The target was a DUF6966 domain-containing protein from Alteromonadales.

Target sequence: MFDDMLSEMIELLKKSGNEHWTNWFQIAYDFNQSGKASESYRKVLGAYGGMGSFNDVFWNLPETEFARLEYLKGEIWNYAKANV

Starting antibody Fv, numbered sequentially along each chain: VH: EVQLVESGPALVKPTQTLTLTCSFSGFSLSTSGVGVSWIRQPPGKALEWLALIYYFGGKDYITYSSSLKTRLTISKDTSKSQVVLTMTNMDPVDTATYYCARTGGDDYGTGSPLDLWGRGTLVTVSS VL: QPVLTQPPSASGTPGQRVTISCSGSSSLIRRSYISWYQQVPGTAPKLLIYGNNKRPSGVPDRFSGSKSATSASLAISGLQSEDEADYYCAAVDRRGNRRYVFGGGTKLTVL

Structure prediction before any mutation:
């Protein structure tokens, strides 16, 4: 569930060409896969915030993939916030 | 509690430089994703954004309205919890209420809204 | 300078649903988050909607926002007399220089 959403968002981030956020969420994914769920949630939440954050970036993606990434962005935050 | 208060002269003569100070409390401009903008509103007219300063990832970022860029300078003093705007070569058309406002105030941060505004300060430019 | 266009005025009677539009170029609207501000005469603006469609704590759910390819809309259902105010949309450009662009404002009258 959470790891599936992360994996899908990471693939979209790779397609967008943004190395910084791709690597950020890869670290969060790796934490999750190694049984460190709390570290994964905190790493995810550290990406979100105000100006300049993950939430403040326009992705170089086609419209449908852009919309999918925006959806996953919200759902991943909701999950991590609820379980941290 | 979080507050912003604008201060500066109520009256400025044409060609003079305006200096406005935004004094704030309850948040820090050393927090990633947090910033302050200046916005003005001529009497009876629309809001006009002027400038932004924000902090992210160890670095400060500044942007200006493209039409006013050559006249504006924004800076901050984190130790005093202040943001300062200067605007050169003032003209009667610059008469307006000047506001400072915070951006990036919640932990999700969607849309970087101007989520808290000062009360504003009226600056009149006349001879 | 990018432009956001709003109707200069709008009106409704108590209980009605009113929408206020905010239009701009498709490139500006697509790349921007839209926020809405309420300004009661003589007061500072107050954040009403952010991130296209999200409400901050304390804003009633009768206020809603939406975004399409070239426009954004603020909807007010169950119109009340205290909703009489000026309403501004703003775009925050997600590319390059994090710039704000305000619409011209809409004066809402409650009849």

All structures and binding outcomes here were computed, and none was measured in an experiment.

## Step 1: Light-chain Arg94

The starting antibody was the first template, and it had no reliable modelled pose from which to read contacts. Changing light-chain arginine 94 to tryptophan, in CDR-L3, ranked worse. The pose remained too uncertain to say why.

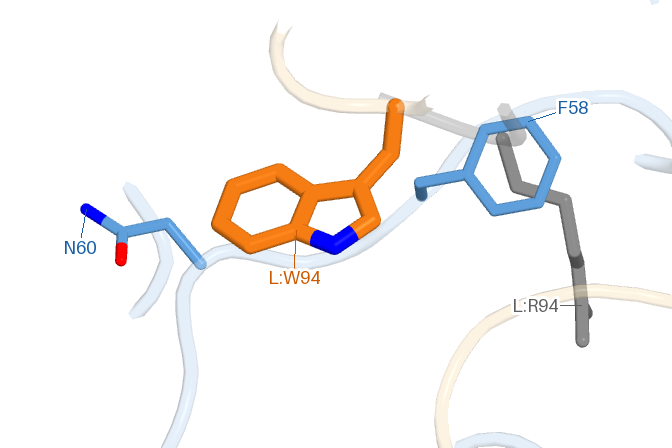
Light-chain arginine 94 to tryptophan near target Phe58 and Asn60, with the old side chain overlaid in gray, the new one in orange and target residues in blue. The close-ups each come from a single predicted structure, whose polar contacts are dashed; the discussion ignores those that don't recur across predictions.

## Step 2: CDR-H1 and CDR-L1

Next came heavy-chain glycine 33 to glutamate, light-chain arginine 31 to glycine and light-chain tyrosine 33 to serine. The trio underperformed in silico, with no dependable contacts to explain the result.

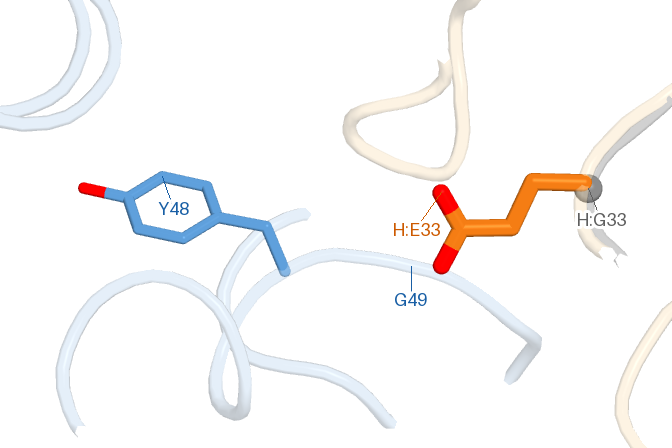
Heavy-chain glycine 33 to glutamate, overlaid near target Tyr48 and Gly49.

## Step 3: Both CDR3 loops

Heavy-chain glycine 104 to valine and light-chain arginine 95 to tryptophan added hydrophobic bulk. Together they were predicted to destabilize the complex, and the antibody's placement stayed unresolved.

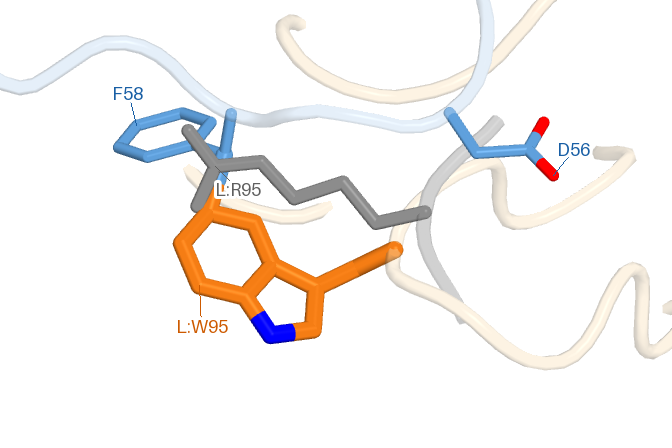
Light-chain arginine 95 to tryptophan, overlaid near target Asp56 and Phe58.

## Step 4: The same pair, more polar

Heavy-chain glycine 104 to aspartate with light-chain arginine 95 to tyrosine also ranked worse, again without a clear pose. Both attempts removed a flexible glycine and added an aromatic ring, so the cost could not be traced to either position.

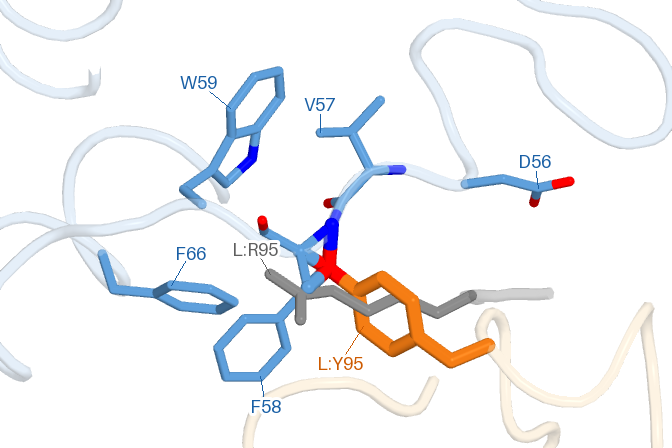
Light-chain arginine 95 to tyrosine, overlaid near target Asp56, Phe58 and Trp59.

## Step 5: Two tyrosines

This step paired heavy-chain tyrosine 54 to leucine, in CDR-H2, with light-chain tyrosine 33 to histidine. The variant underperformed the template in silico and offered no trustworthy interface to inspect.

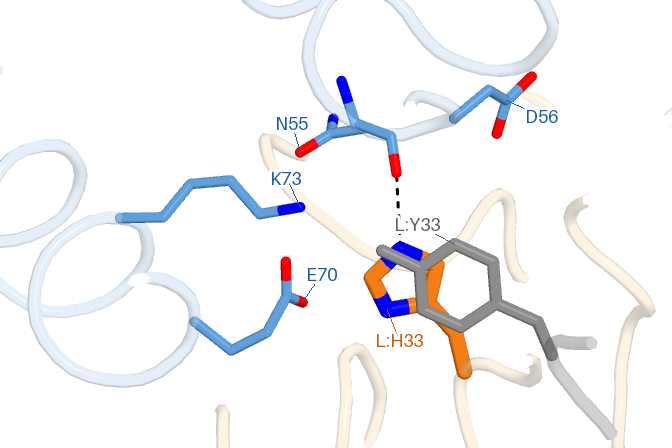
Light-chain tyrosine 33 to histidine near target Asp56, Glu70 and Lys73.

## Step 6: A small residue in CDR-L3

Light-chain arginine 94 to threonine traded a long, charged side chain for a short, neutral one. It was predicted to destabilize the complex, whose geometry remained uncertain.

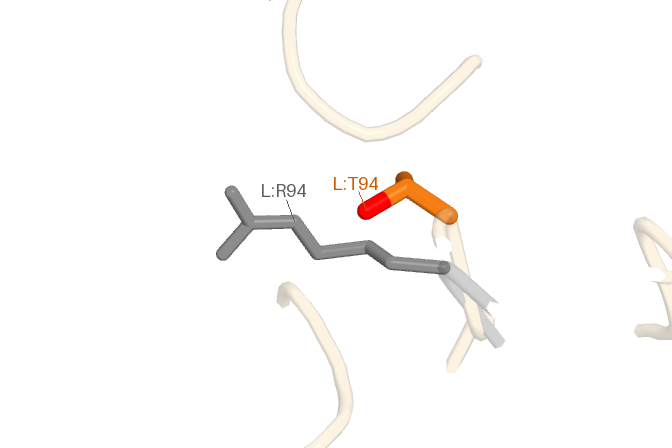
Light-chain arginine 94 to threonine, overlaid, with no target residue near enough to draw.

## Step 7: Two light-chain arginines

Light-chain arginine 31 to lysine kept a positive charge, while light-chain arginine 94 to tyrosine removed one. The pair ranked worse. No convincing pose emerged, and the starting antibody remained the template.

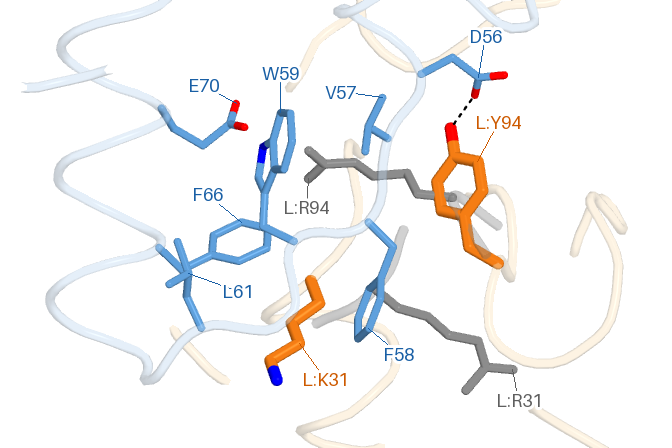
Light-chain arginine 94 to tyrosine and arginine 31 to lysine, with target Val57, Phe58 and Glu70.

## Step 8: CDR-H2 and CDR-L3

Heavy-chain tyrosine 54 to asparagine was combined with light-chain arginine 98 to lysine. This design ranked far better and became the template.

A well-defined pose appeared. Heavy-chain Asn54 sat against target Gly50 and Met51 and hydrogen-bonded to the Met51 backbone, while light-chain Lys98 made no lasting contact. A short polar side chain may suit this glycine-rich loop, where backbone is accessible, though neither change was tested alone.

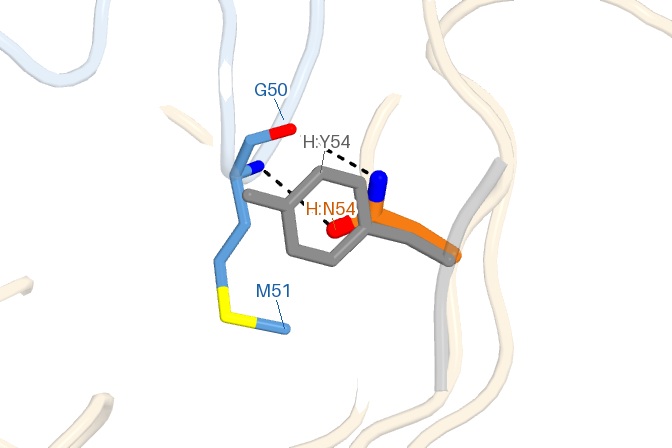
Heavy-chain tyrosine 54 to asparagine, overlaid near target Gly50 and Met51.

## Step 9: Heavy-chain Phe56 and Gly109

The changes were heavy-chain phenylalanine 56 to glutamate and glycine 109 to asparagine. Phe56 had packed against target Trp21, Ala47, Gly52 and Ser53, whereas Gly109, in CDR-H3, only grazed target Tyr48, Asn55, Lys73 and Trp77.

The pair was predicted to destabilize the complex severely, and the pose became unreliable. Putting a charge where a hydrophobic ring had nestled was a plausible cause, but the asparagine may have contributed.

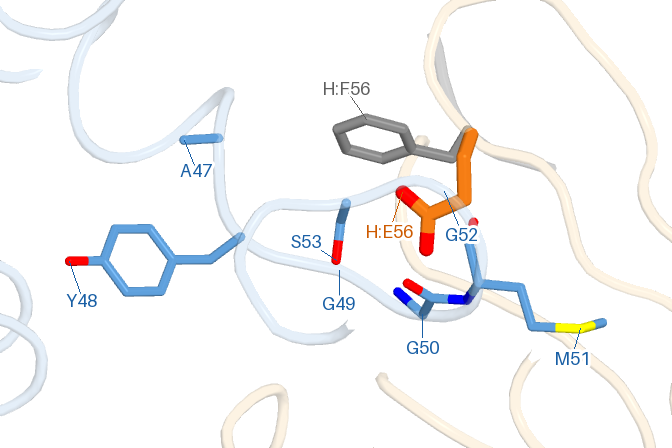
Heavy-chain phenylalanine 56 to glutamate, overlaid on the template's pose near target Ala47, Gly52 and Ser53.

## Step 10: Light-chain Arg94 in the new template

Light-chain arginine 94 to asparagine replaced a well-connected residue. The arginine lay against target Asp56 and Val57, hydrogen-bonded to the Val57 backbone and formed a salt bridge with Glu70, although it also sat near the like charge of Lys73.

The variant ranked far worse and lost its defined pose. Asparagine probably lacked the reach and charge to link these sites. The earlier tryptophan, threonine and tyrosine had lacked that charge too.

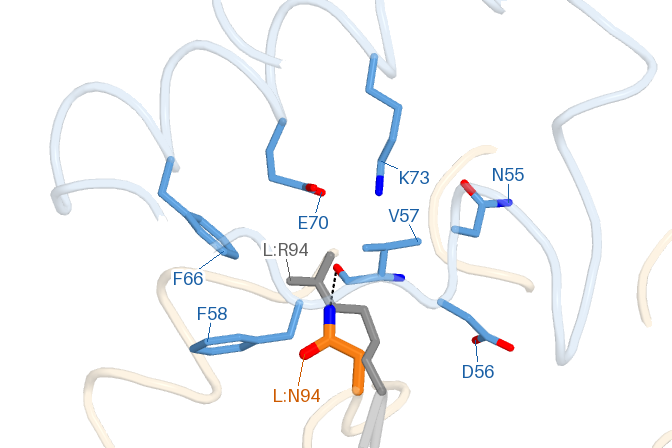
Light-chain arginine 94 to asparagine near target Asp56, Val57, Glu70 and Lys73.

## Step 11: Heavy-chain Gly109 alone

Heavy-chain glycine 109 to proline put a rigid ring where contact with the target had been faint. It outperformed the template in silico and was carried forward.

Pro109 packed against target Tyr48 and Trp77, and its backbone hydrogen-bonded to Lys73. Elsewhere, the heavy-chain Tyr108 backbone gained a hydrogen bond to target Asn55, and light-chain Arg94 picked up target Phe58. Proline stacks well on aromatic rings, and it may also have steadied CDR-H3.

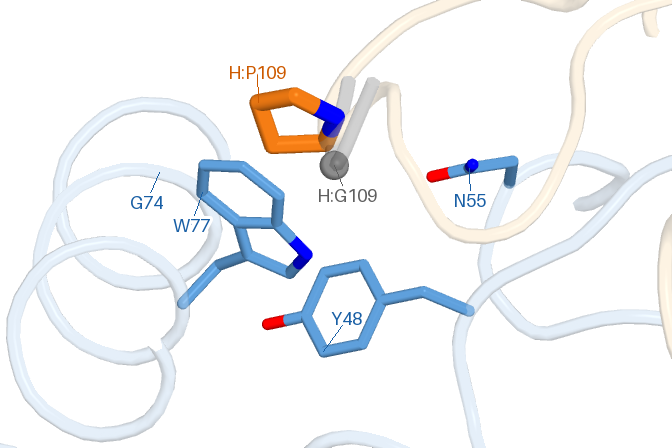
Heavy-chain glycine 109 to proline near target Tyr48, Asn55 and Trp77.

## Step 12: Light-chain Lys98

Light-chain lysine 98 to tyrosine altered a residue with no persistent target contact. A large destabilization of the complex was predicted, and the antibody no longer had a clear placement. The contacts did not explain this, though an effect on the shape or charge of CDR-L3 was possible.

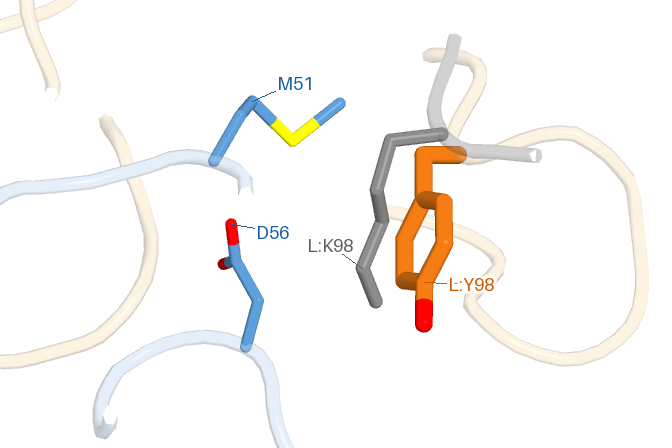
Light-chain lysine 98 to tyrosine near target Met51 and Asp56.

## Step 13: Tyrosines in CDR-H2

Heavy-chain asparagine 54 to tyrosine came with heavy-chain phenylalanine 56 to tyrosine. Asn54 had held the target Met51 backbone, and Phe56 had touched target Trp21, Ala47, Gly49, Gly52 and Ser53. The result ranked far worse.

Tyr54 still touched Met51 but lacked the hydrogen bond, and Tyr56 kept only Gly52 and Ser53. Heavy-chain Gly33 gained a backbone hydrogen bond with Met51, but heavy-chain Tyr61 and Thr63 lost their packing on that loop. Extra bulk at either changed position may have displaced CDR-H2.

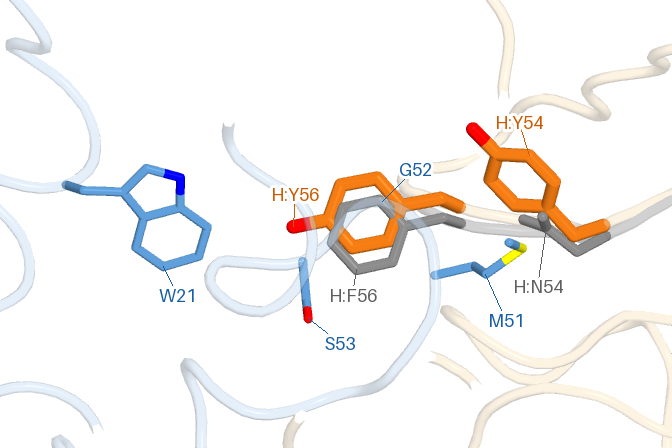
Heavy-chain phenylalanine 56 and asparagine 54 to tyrosine, overlaid near target Trp21, Met51, Gly52 and Ser53.

## Step 14: Light-chain Pro56 and Arg95

Light-chain proline 56 to alanine, in CDR-L2, accompanied light-chain arginine 95 to glutamine. Neither original residue contacted the target consistently. The pair was predicted to stabilize the complex and joined the template.

Ala56 stayed out of contact, and Gln95 merely brushed target Phe58, too little to account clearly for the gain.

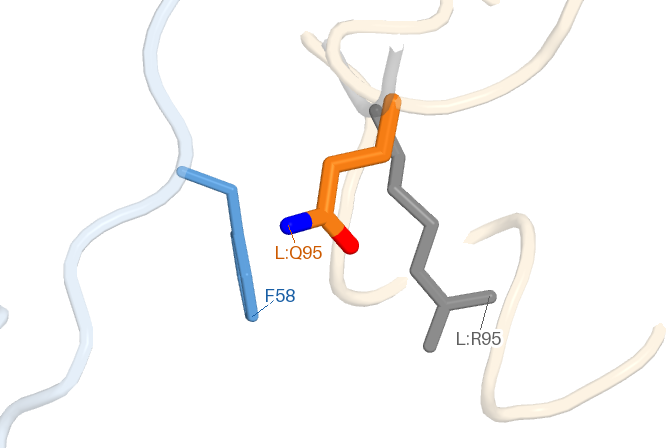
Light-chain arginine 95 to glutamine beside target Phe58.

## Step 15: CDR-H2 and CDR-H3

The heavy-chain changes were asparagine 54 to aspartate, aspartate 106 to serine and threonine 110 to phenylalanine. Asn54 had contacted target Gly50 and Met51. Asp106 had rested on target Tyr48, with its backbone hydrogen-bonded to Trp77, and Thr110 had skimmed target Asn55, Glu70 and Lys73. The combination outperformed the template in silico and was kept.

Asp54 and Ser106 preserved the hydrogen bonds but gave up packing on Gly50 and Tyr48, respectively. Phe110 settled against target Glu70 and Gly74, perhaps filling the space that glycine leaves on a helix. Heavy-chain Phe56 also reached target Gly46, while heavy-chain Ser112 lost a hydrogen bond to the target Gly49 backbone. No single change could be credited.

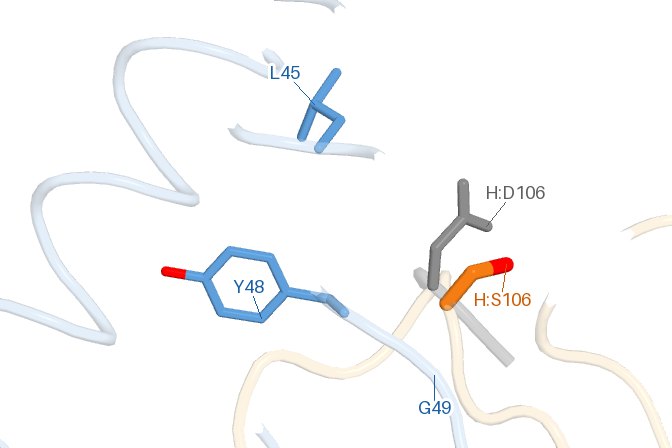
Heavy-chain aspartate 106 to serine near target Leu45, Tyr48 and Gly49.

## What the target wants

The step 15 design was the best overall, ranking far better than the start, with a confidently modelled interface.

Final sequence: VH: EVQLVESGPALVKPTQTLTLTCSFSGFSLSTSGVGVSWIRQPPGKALEWLALIDYFGGKDYITYSSSLKTRLTISKDTSKSQVVLTMTNMDPVDTATYYCARTGGSDYPFGSPLDLWGRGTLVTVSS VL: QPVLTQPPSASGTPGQRVTISCSGSSSLIRRSYISWYQQVPGTAPKLLIYGNNKRASGVPDRFSGSKSATSASLAISGLQSEDEADYYCAAVDRQGNKRYVFGGGTKLTVL

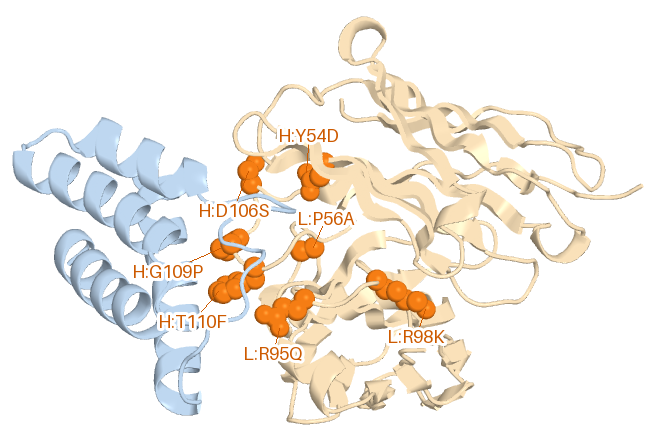
The final complex, with the target in pale blue, the antibody in pale orange and side chains that differ from the start as orange spheres.

Around the target's glycine-rich loop, the predictions favored a short hydrogen-bonding residue at heavy-chain 54, asparagine or aspartate, to meet the Met51 backbone. They favored phenylalanine at heavy-chain 56, against target Trp21 and the loop, with heavy-chain Leu52, Tyr61 and Thr63 surrounding Met51.

In CDR-H3, they favored proline at 109 against target Tyr48 and Trp77 and, less certainly, phenylalanine at 110. This loop also offered backbone hydrogen bonds to target Asn55 and a salt bridge from Asp107 to target Lys81.

On the light chain, they favored a long, positive arginine at 94, linking the target's Val57 backbone to Glu70. Light-chain Tyr33 also bonded to Glu70, Arg99 paired with target Asp56, and Arg30 and Gln95 packed on target Phe58.

The predictions argued against neutral replacements for light-chain Arg94 and against tyrosine at light-chain 98, even though lysine there made no steady contact. Tyrosine or leucine at heavy-chain 54 and glutamate or tyrosine at heavy-chain 56 also looked worth avoiding, though each was introduced alongside another change.